Variants of a minibinder against a bacterial ferritin-like protein

The target is a bacterial ferritin-like diiron domain-containing protein.

Target sequence: MNNFICQICGDAYLGEEKPKNCPFCGAREHFIKVGKEADPIVNQKIEISEISGRNLEETLALELRANLIYLCMASVAHRYELKAMYKRLAKVEMEHAVIVTKLLNIALPKVEEQTCSQDDIENFKKTIELEEHAAGLYSKFAKESEEQNIKIFFTALNQAEQDHIELIKNYL

Starting binder sequence: MRRPLTPKEREFLRLLREALRSYDPNDPFDVRRAASMLELNLEGLDSESAAAIADALENGGLEAYGEIIRRLIAQ

In silico complex, binder last:
């Protein structure tokens, strides 16, 4: 059994093998390090530029809305497998939001209730739309980042959103 | 006193203590992160094992994390 630490969220997975993705934030395998090799971005002191601050605030709002949308979709999904999938996606989006609050040193803001369709197919389409929008923004935010650690953060989020898109496409 | 930890529980606790050193129990952001980490890594443990681990953390000066585990068990 080993201690695998995600470089993005800083959370530890205790297991026999390195996970393919961080089970907390979805970061890909190359962001996962063994114990002492880890230096997670959430534990680093980073001066946040004005541009990155605005981008992180936009990210926070987007991730919190996505969290609520996925919880809605979980509540209405017609199969247990879909309920479990949406609950997992909601947890990942909340983990992203928590990382952003740590980087900005702010409390979680209140976000408006979100709605979703009663139709699983419409929810798959909505999910792809949300994840594609997020992926596009995070690619842009990574390019705009002066801070290497913020660039790495948005790169990892972009990759996680792409992986969510591939996951949902398997149900269509 | 609770029963002695099994060999597997002792190894798990050792690794868990090592992981928790990177969290500040007085920082609310780190406490929230630690709760998420504990929830996932305790998945699949029975209530008795999780309670034994919580006791060990509390006896070792990591009361905040033991409290989190007890709340997770109560769910």
């Amino acid at each position: 059994m080993n201690n695998f630490i995600c470089q993005i969220c800083g959370d530890a997975y205790l297991g026999e093998e390195k996970p393919k993705n961080c089970p907390f934030c979805g970061a890909r395998e190359h962001f996962i390090k063994v114990g002492k090799e880890a230096d997670p971005i959430v534990n680093q002191k980073i001066e946040i530029s004005e541009i990155s601050g605005r981008n992180l605030e936009e990210t926070l709002a987007l991730e919190l809305r996505a969290n609520l949308i996925y919880l809605c979709m979980a509540s209405v999904a017609h199969r247990y497998e879909l309920k479990a999938m949406y609950k997992r996606l909601a947890k990942v989006e909340m983990e992203h939001a928590v990382i952003v609050t740590k980087l900005l040193n702010i409390a979680l803001p209140k976000v408006e209730e979100q709605t979703c369709s009663q139709d699983d197919i419409e929810n798959f389409k909505k999910t792809i739309e949300l994840e594609e929008h997020a992926a596009g923004l995070y690619s842009k935010f990574a390019k705009e980042s002066e801070e290497q650690n913020i660039k790495i953060f948005f790169t990892a989020l972009n990759q996680a959103e792409q992986d969510h898109i591939e996951l949902i496409k398997n149900y269509l | 006193m609770r029963r002695p930890l099994t060999p597997k529980e002792r190894e798990f606790l050792r690794l868990l203590r090592e992981a928790l050193r990177s969290y500040d129990p007085n920082d609310p952001f780190d406490v929230r992160r630690a709760a998420s980490m504990l929830e996932l890594n305790l998945e699949g443990l029975d209530s008795e094992s999780a309670a034994a681990i919580a006791d060990a953390l509390e006896n070792g000066g990591l009361e905040a994390y033991g409290e989190i585990i007890r709340r997770l068990i109560a769910q």

Every structure and binding outcome here is a computed prediction, not a measurement.

What does Gly60→Arg do in the binder's third helix?

Result: The change is predicted to be tolerated. Neither glycine nor arginine keeps up a contact with the target, which probably explains why the added size and charge matter so little. The starting design remains the baseline for comparison.

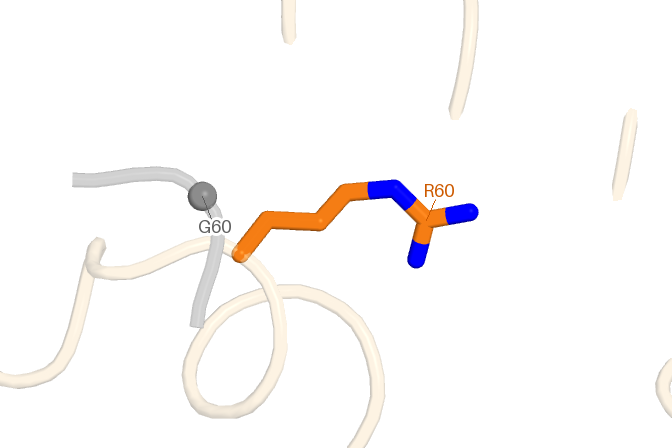
Gly60→Arg, with the old side chain gray and the new one orange; target residues, blue in close-ups, are too distant to appear here. In every panel, a dashed line is a polar contact in that particular model; a bond that most other predictions lack is treated as absent in the text.

How does Ser36→Ala/Met37→Leu in the second helix fare?

Result: Predicted binding is weaker, and the pair is dropped. Binder Met37 rests against target Asp11, Ala12 and Phe24, whereas the shorter, branched leucine keeps only Ala12. Alanine at 36 also loses serine's faint contact with target Glu95. Reduced packing is a plausible cause, but the two effects cannot be separated.

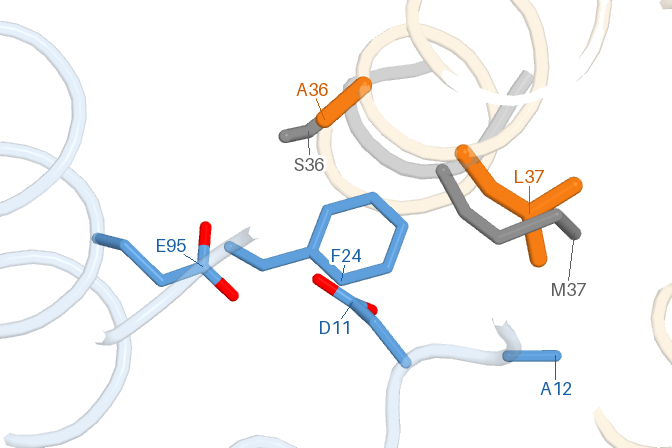
Ser36→Ala/Met37→Leu with target Asp11, Ala12, Phe24 and Glu95.

What follows from Ala19→Phe/Phe29→Trp, in the first and second helices?

Result: This variant is predicted to be damaging and is set aside. In the baseline, binder Ala19 grazes target Asn3 and Ala12, and binder Phe29 lies against target Lys102. With both enlarged, the binder cannot be placed reliably, so crowding at either site is only a guess.

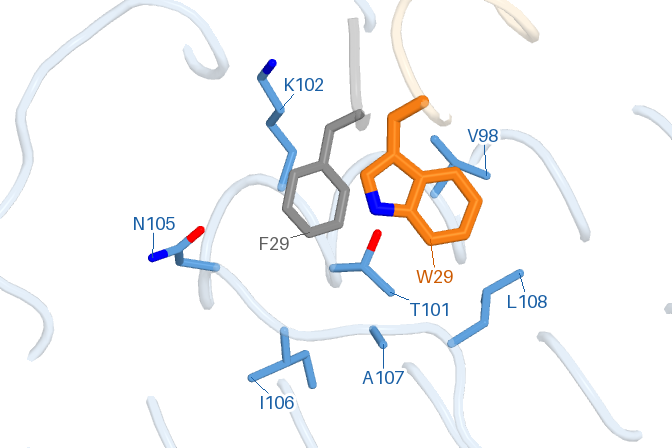
Phe29→Trp near target Val98, Thr101, Lys102 and Asn105.

What happens with Met37→Trp in the second helix?

Result: Predicted binding is far weaker, so methionine stays. No dependable bound arrangement emerges. A rigid double ring may be unable to follow the surface of target Asp11, Ala12 and Phe24 as flexible methionine does.

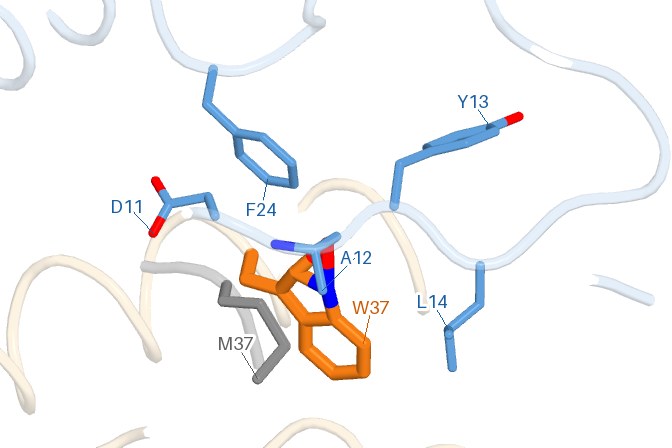
Met37→Trp beside target Asp11, Ala12 and Phe24.

How does the design respond to Leu40→Phe, further along that helix?

Result: Predicted binding is about the same, and the baseline keeps leucine. Both side chains nestle against target Tyr13, Pro23 and Phe24. This hydrophobic patch seems to accept either, with no evident reward for another aromatic ring.

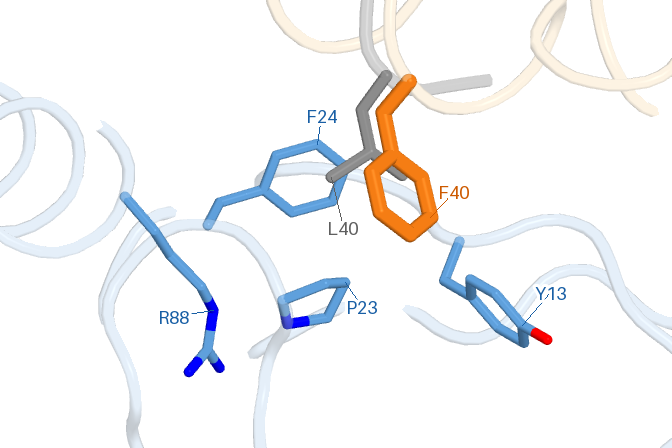
Leu40→Phe with target Tyr13, Pro23, Phe24 and Arg88.

What is the effect of Glu11→Arg/Phe12→Arg in the first helix?

Result: The pair is predicted to be severely damaging and is discarded. Binder Phe12 covers target Met1 and Leu14, while binder Glu11 only brushes Met1. The variant has no trustworthy position on the target. Putting a charge against these nonpolar side chains is a likely cost, though the charge reversal at 11 could contribute.

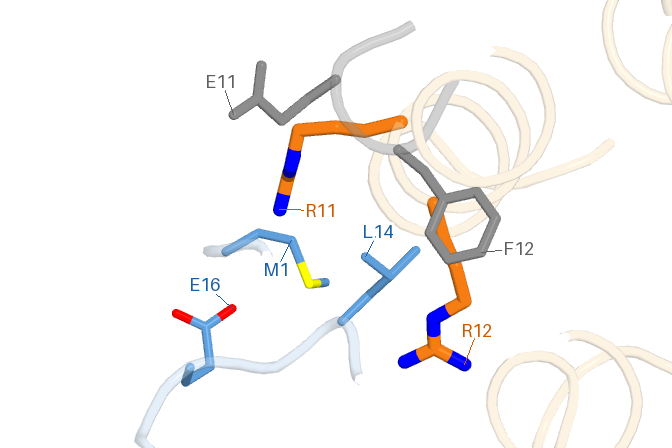
Glu11→Arg/Phe12→Arg near target Met1, Leu14 and Glu16.

What does Leu15→Val do, one turn along the first helix?

Result: Predicted binding is stronger, and this variant becomes the baseline. Leucine contacts target Met1, Asn2 and Leu14, while valine contacts Met1 and Asn3. In the binder's loop, Tyr23 gains a hydrogen bond to the backbone of target Ala12. The smaller hydrophobic side chain may let the binder settle more snugly against the target's strands.

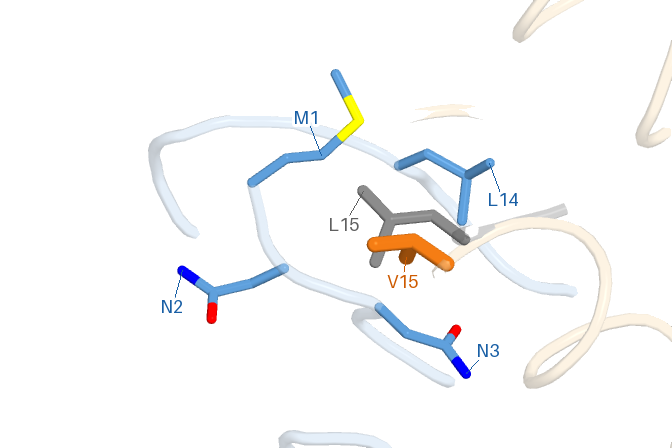
Leu15→Val among target Met1, Asn2, Asn3 and Leu14.

With Val15 in place, how does Arg32→Ile in the second helix fare?

Result: It is predicted to be tolerated, without a gain, so arginine remains. Isoleucine sits against target Val98, which arginine only skims in this baseline. Pairing two hydrophobic side chains looks attractive, but a closer contact need not improve the interface as a whole.

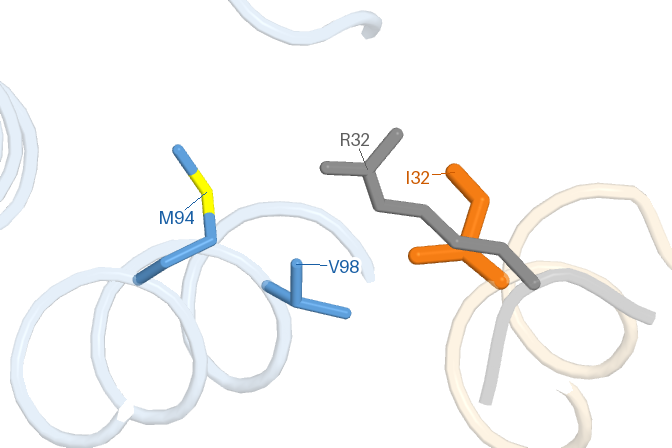
Arg32→Ile facing target Met94 and Val98.

What comes of Ser22→Asp at the end of the first helix?

Result: Predicted binding is essentially unchanged, and the baseline stands. Serine has glancing contacts with target Ile5 and Asn43, and aspartate retains only the one with Ile5. The new charge appears to find no partner.

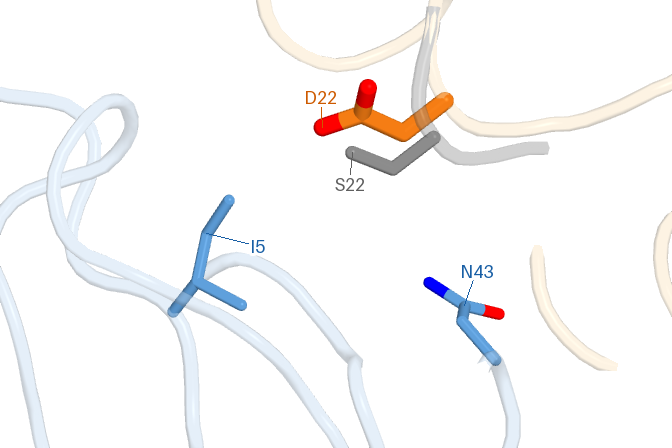
Ser22→Asp with target Ile5 and Asn43.

What happens with Asn41→Met in the second helix?

Result: Predicted binding is much weaker, so asparagine is retained. Binder Asn41 hydrogen-bonds to the backbone of target Ala12 and Leu14. Methionine preserves the packing against target Tyr13 and Leu14 but loses those bonds, and binder Leu40 loses its contact with Tyr13. An amide can both donate and accept hydrogen bonds along a strand, and hydrophobic contact apparently cannot replace that.

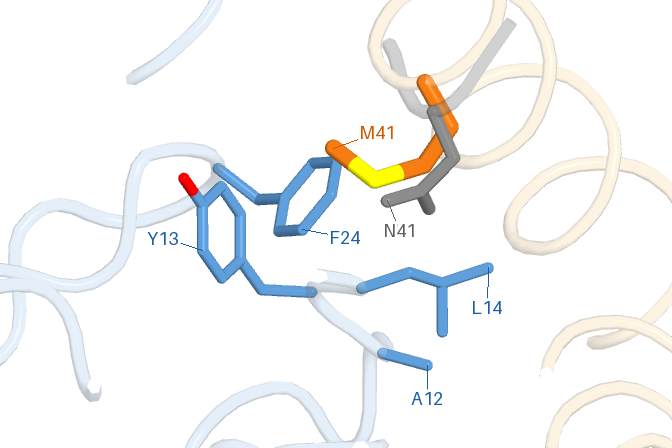
Asn41→Met beside target Ala12, Tyr13, Leu14 and Phe24.

How does Phe29→Ile, near the start of the second helix, affect the design?

Result: The change is predicted to be advantageous and joins Val15 in the baseline. Phenylalanine at this stage makes only marginal contact with target Thr101, Ile106 and Ala107, whereas isoleucine leans on target Lys102. A compact side chain may fit better along the hydrocarbon part of that lysine. The gain comes even though binder Tyr23 and Arg33 lose hydrogen bonds to the backbone of target Ala12 and Gly10, respectively.

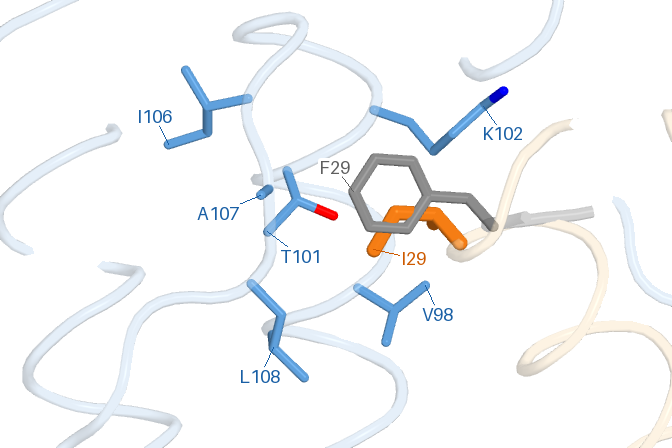
Phe29→Ile near target Thr101, Lys102, Ile106 and Ala107.

What does Asn41→Tyr do in the second helix?

Result: Tyrosine is predicted to be highly damaging and is not adopted. The model finds no convincing complex. Although tyrosine can form hydrogen bonds, its hydroxyl sits beyond a bulky ring, probably too far out to reproduce asparagine's bonds to target Ala12 and Leu14.

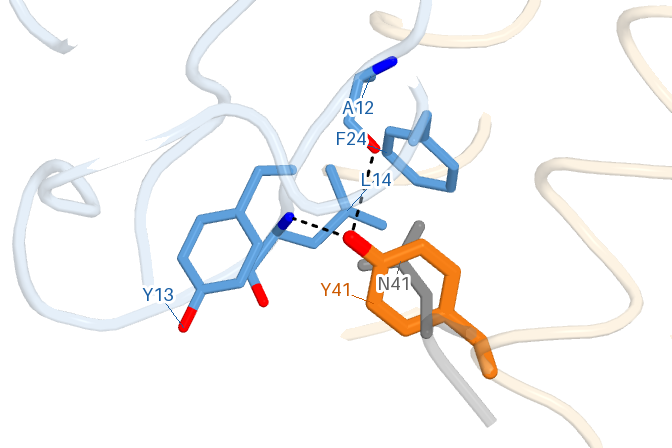
Asn41→Tyr with target Ala12, Tyr13, Leu14 and Phe24.

What is the effect of Arg32→Glu/Met37→Glu in the same helix?

Result: Predicted binding is far weaker, and neither change is kept. In the baseline, binder Arg32 meets target Leu108, and binder Met37 meets target Ala12 and Phe24. The variant's placement is uncertain. Burying carboxylates against these nonpolar residues could be costly, but neither change is tested alone.

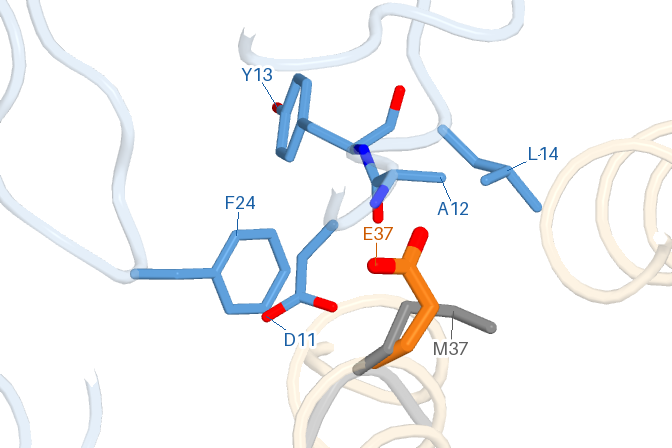
Met37→Glu, overlaid on the baseline's pose, near target Asp11, Ala12 and Phe24.

How does Phe12→Tyr in the first helix fare?

Result: The swap is predicted to be tolerated, leaving the baseline as it is. Tyrosine covers target Met1 and Leu14 just as phenylalanine does, suggesting that the ring does the work and the hydroxyl adds little.

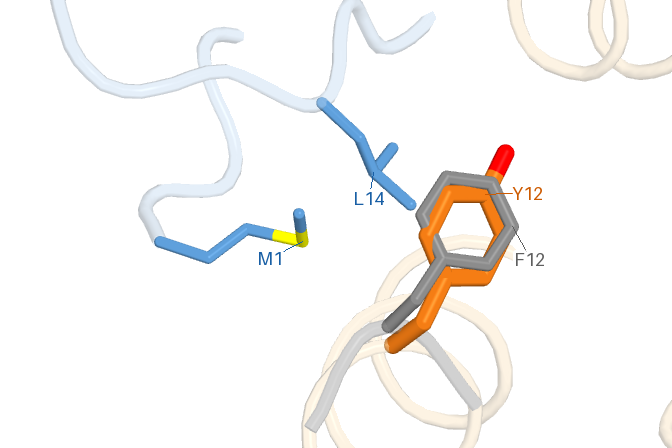
Phe12→Tyr against target Met1 and Leu14.

What follows from Asn41→Glu in the second helix?

Result: Much weaker binding is predicted, and Asn41 stays. No reliable binding geometry is found. Glutamate is longer and charged, and its carboxylate cannot donate a hydrogen bond, so it probably cannot match the amide's pairing with the backbone of target Ala12 and Leu14.

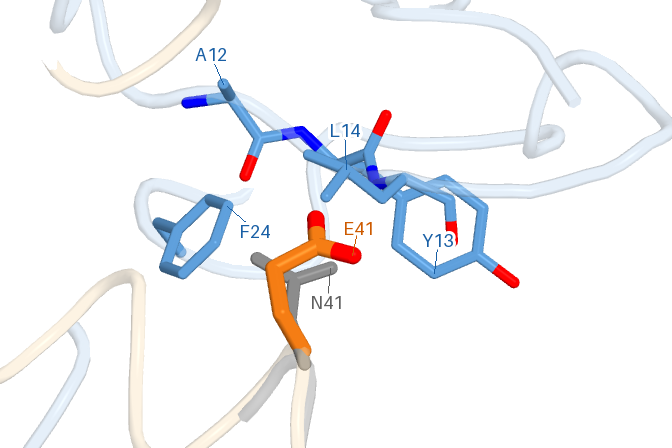
Asn41→Glu, overlaid on the baseline's pose, beside target Ala12, Tyr13 and Leu14.

What happens with Ser22→Gly/Ala50→Lys, in the first and third helices?

Result: Together they are predicted to be advantageous, and both are carried forward. Where serine only grazes target Asn43, the backbone of binder Gly22 forms a hydrogen bond with it, perhaps helped by glycine's flexibility. Binder position 50 has no lasting target contact before or after. The new bond is a possible explanation, but no variant isolates either change.

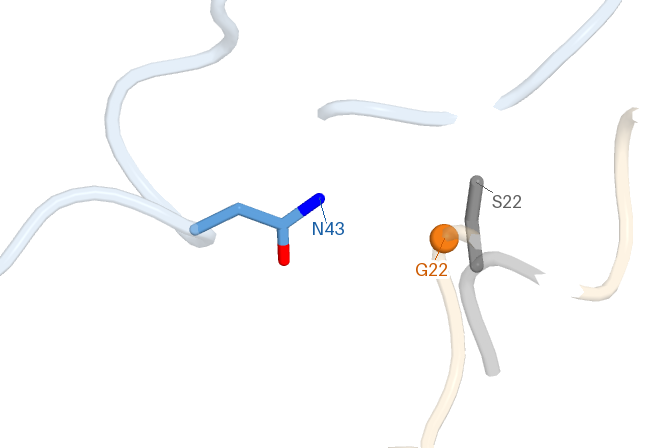
Ser22→Gly with target Asn43.

The best design overall carries Leu15→Val/Ser22→Gly/Phe29→Ile/Ala50→Lys. Its predicted binding is far stronger than that of the starting design, and its interface is modelled with confidence.

Final binder sequence: MRRPLTPKEREFLRVLREALRGYDPNDPIDVRRAASMLELNLEGLDSESKAAIADALENGGLEAYGEIIRRLIAQ

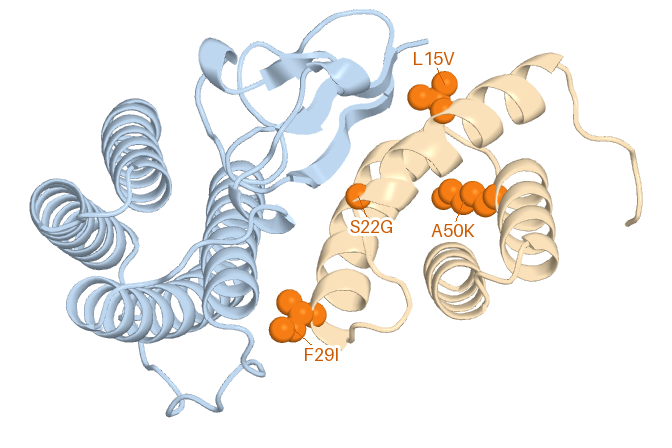
The final complex, with the target pale blue, the binder pale orange and side chains that differ from the start shown as orange spheres.

Against this target, the predictions favor a binder that keeps Asn41 bonded to the backbone of target Ala12 and Leu14, with hydrophobic packing around it. That means flexible methionine at binder position 37, leucine or phenylalanine at 40 for target Tyr13, Pro23 and Phe24, and an aromatic ring at 12 for target Met1 and Leu14. They also favor compact valine at 15 and isoleucine at 29, along with Gly22 and Lys50 as a pair.

Polar contacts complete the modelled interface, though no variant changes the residues involved: binder Tyr23 and Arg33 engage target Asp11, binder Asp27 and Asp30 pair with target Lys102, and binder Glu39 pairs with target Lys91. The predictions argue against replacing Asn41 or putting tryptophan at 37 and, on the evidence of paired changes only, against charges at 12 and 37 or extra bulk at 19 and 29.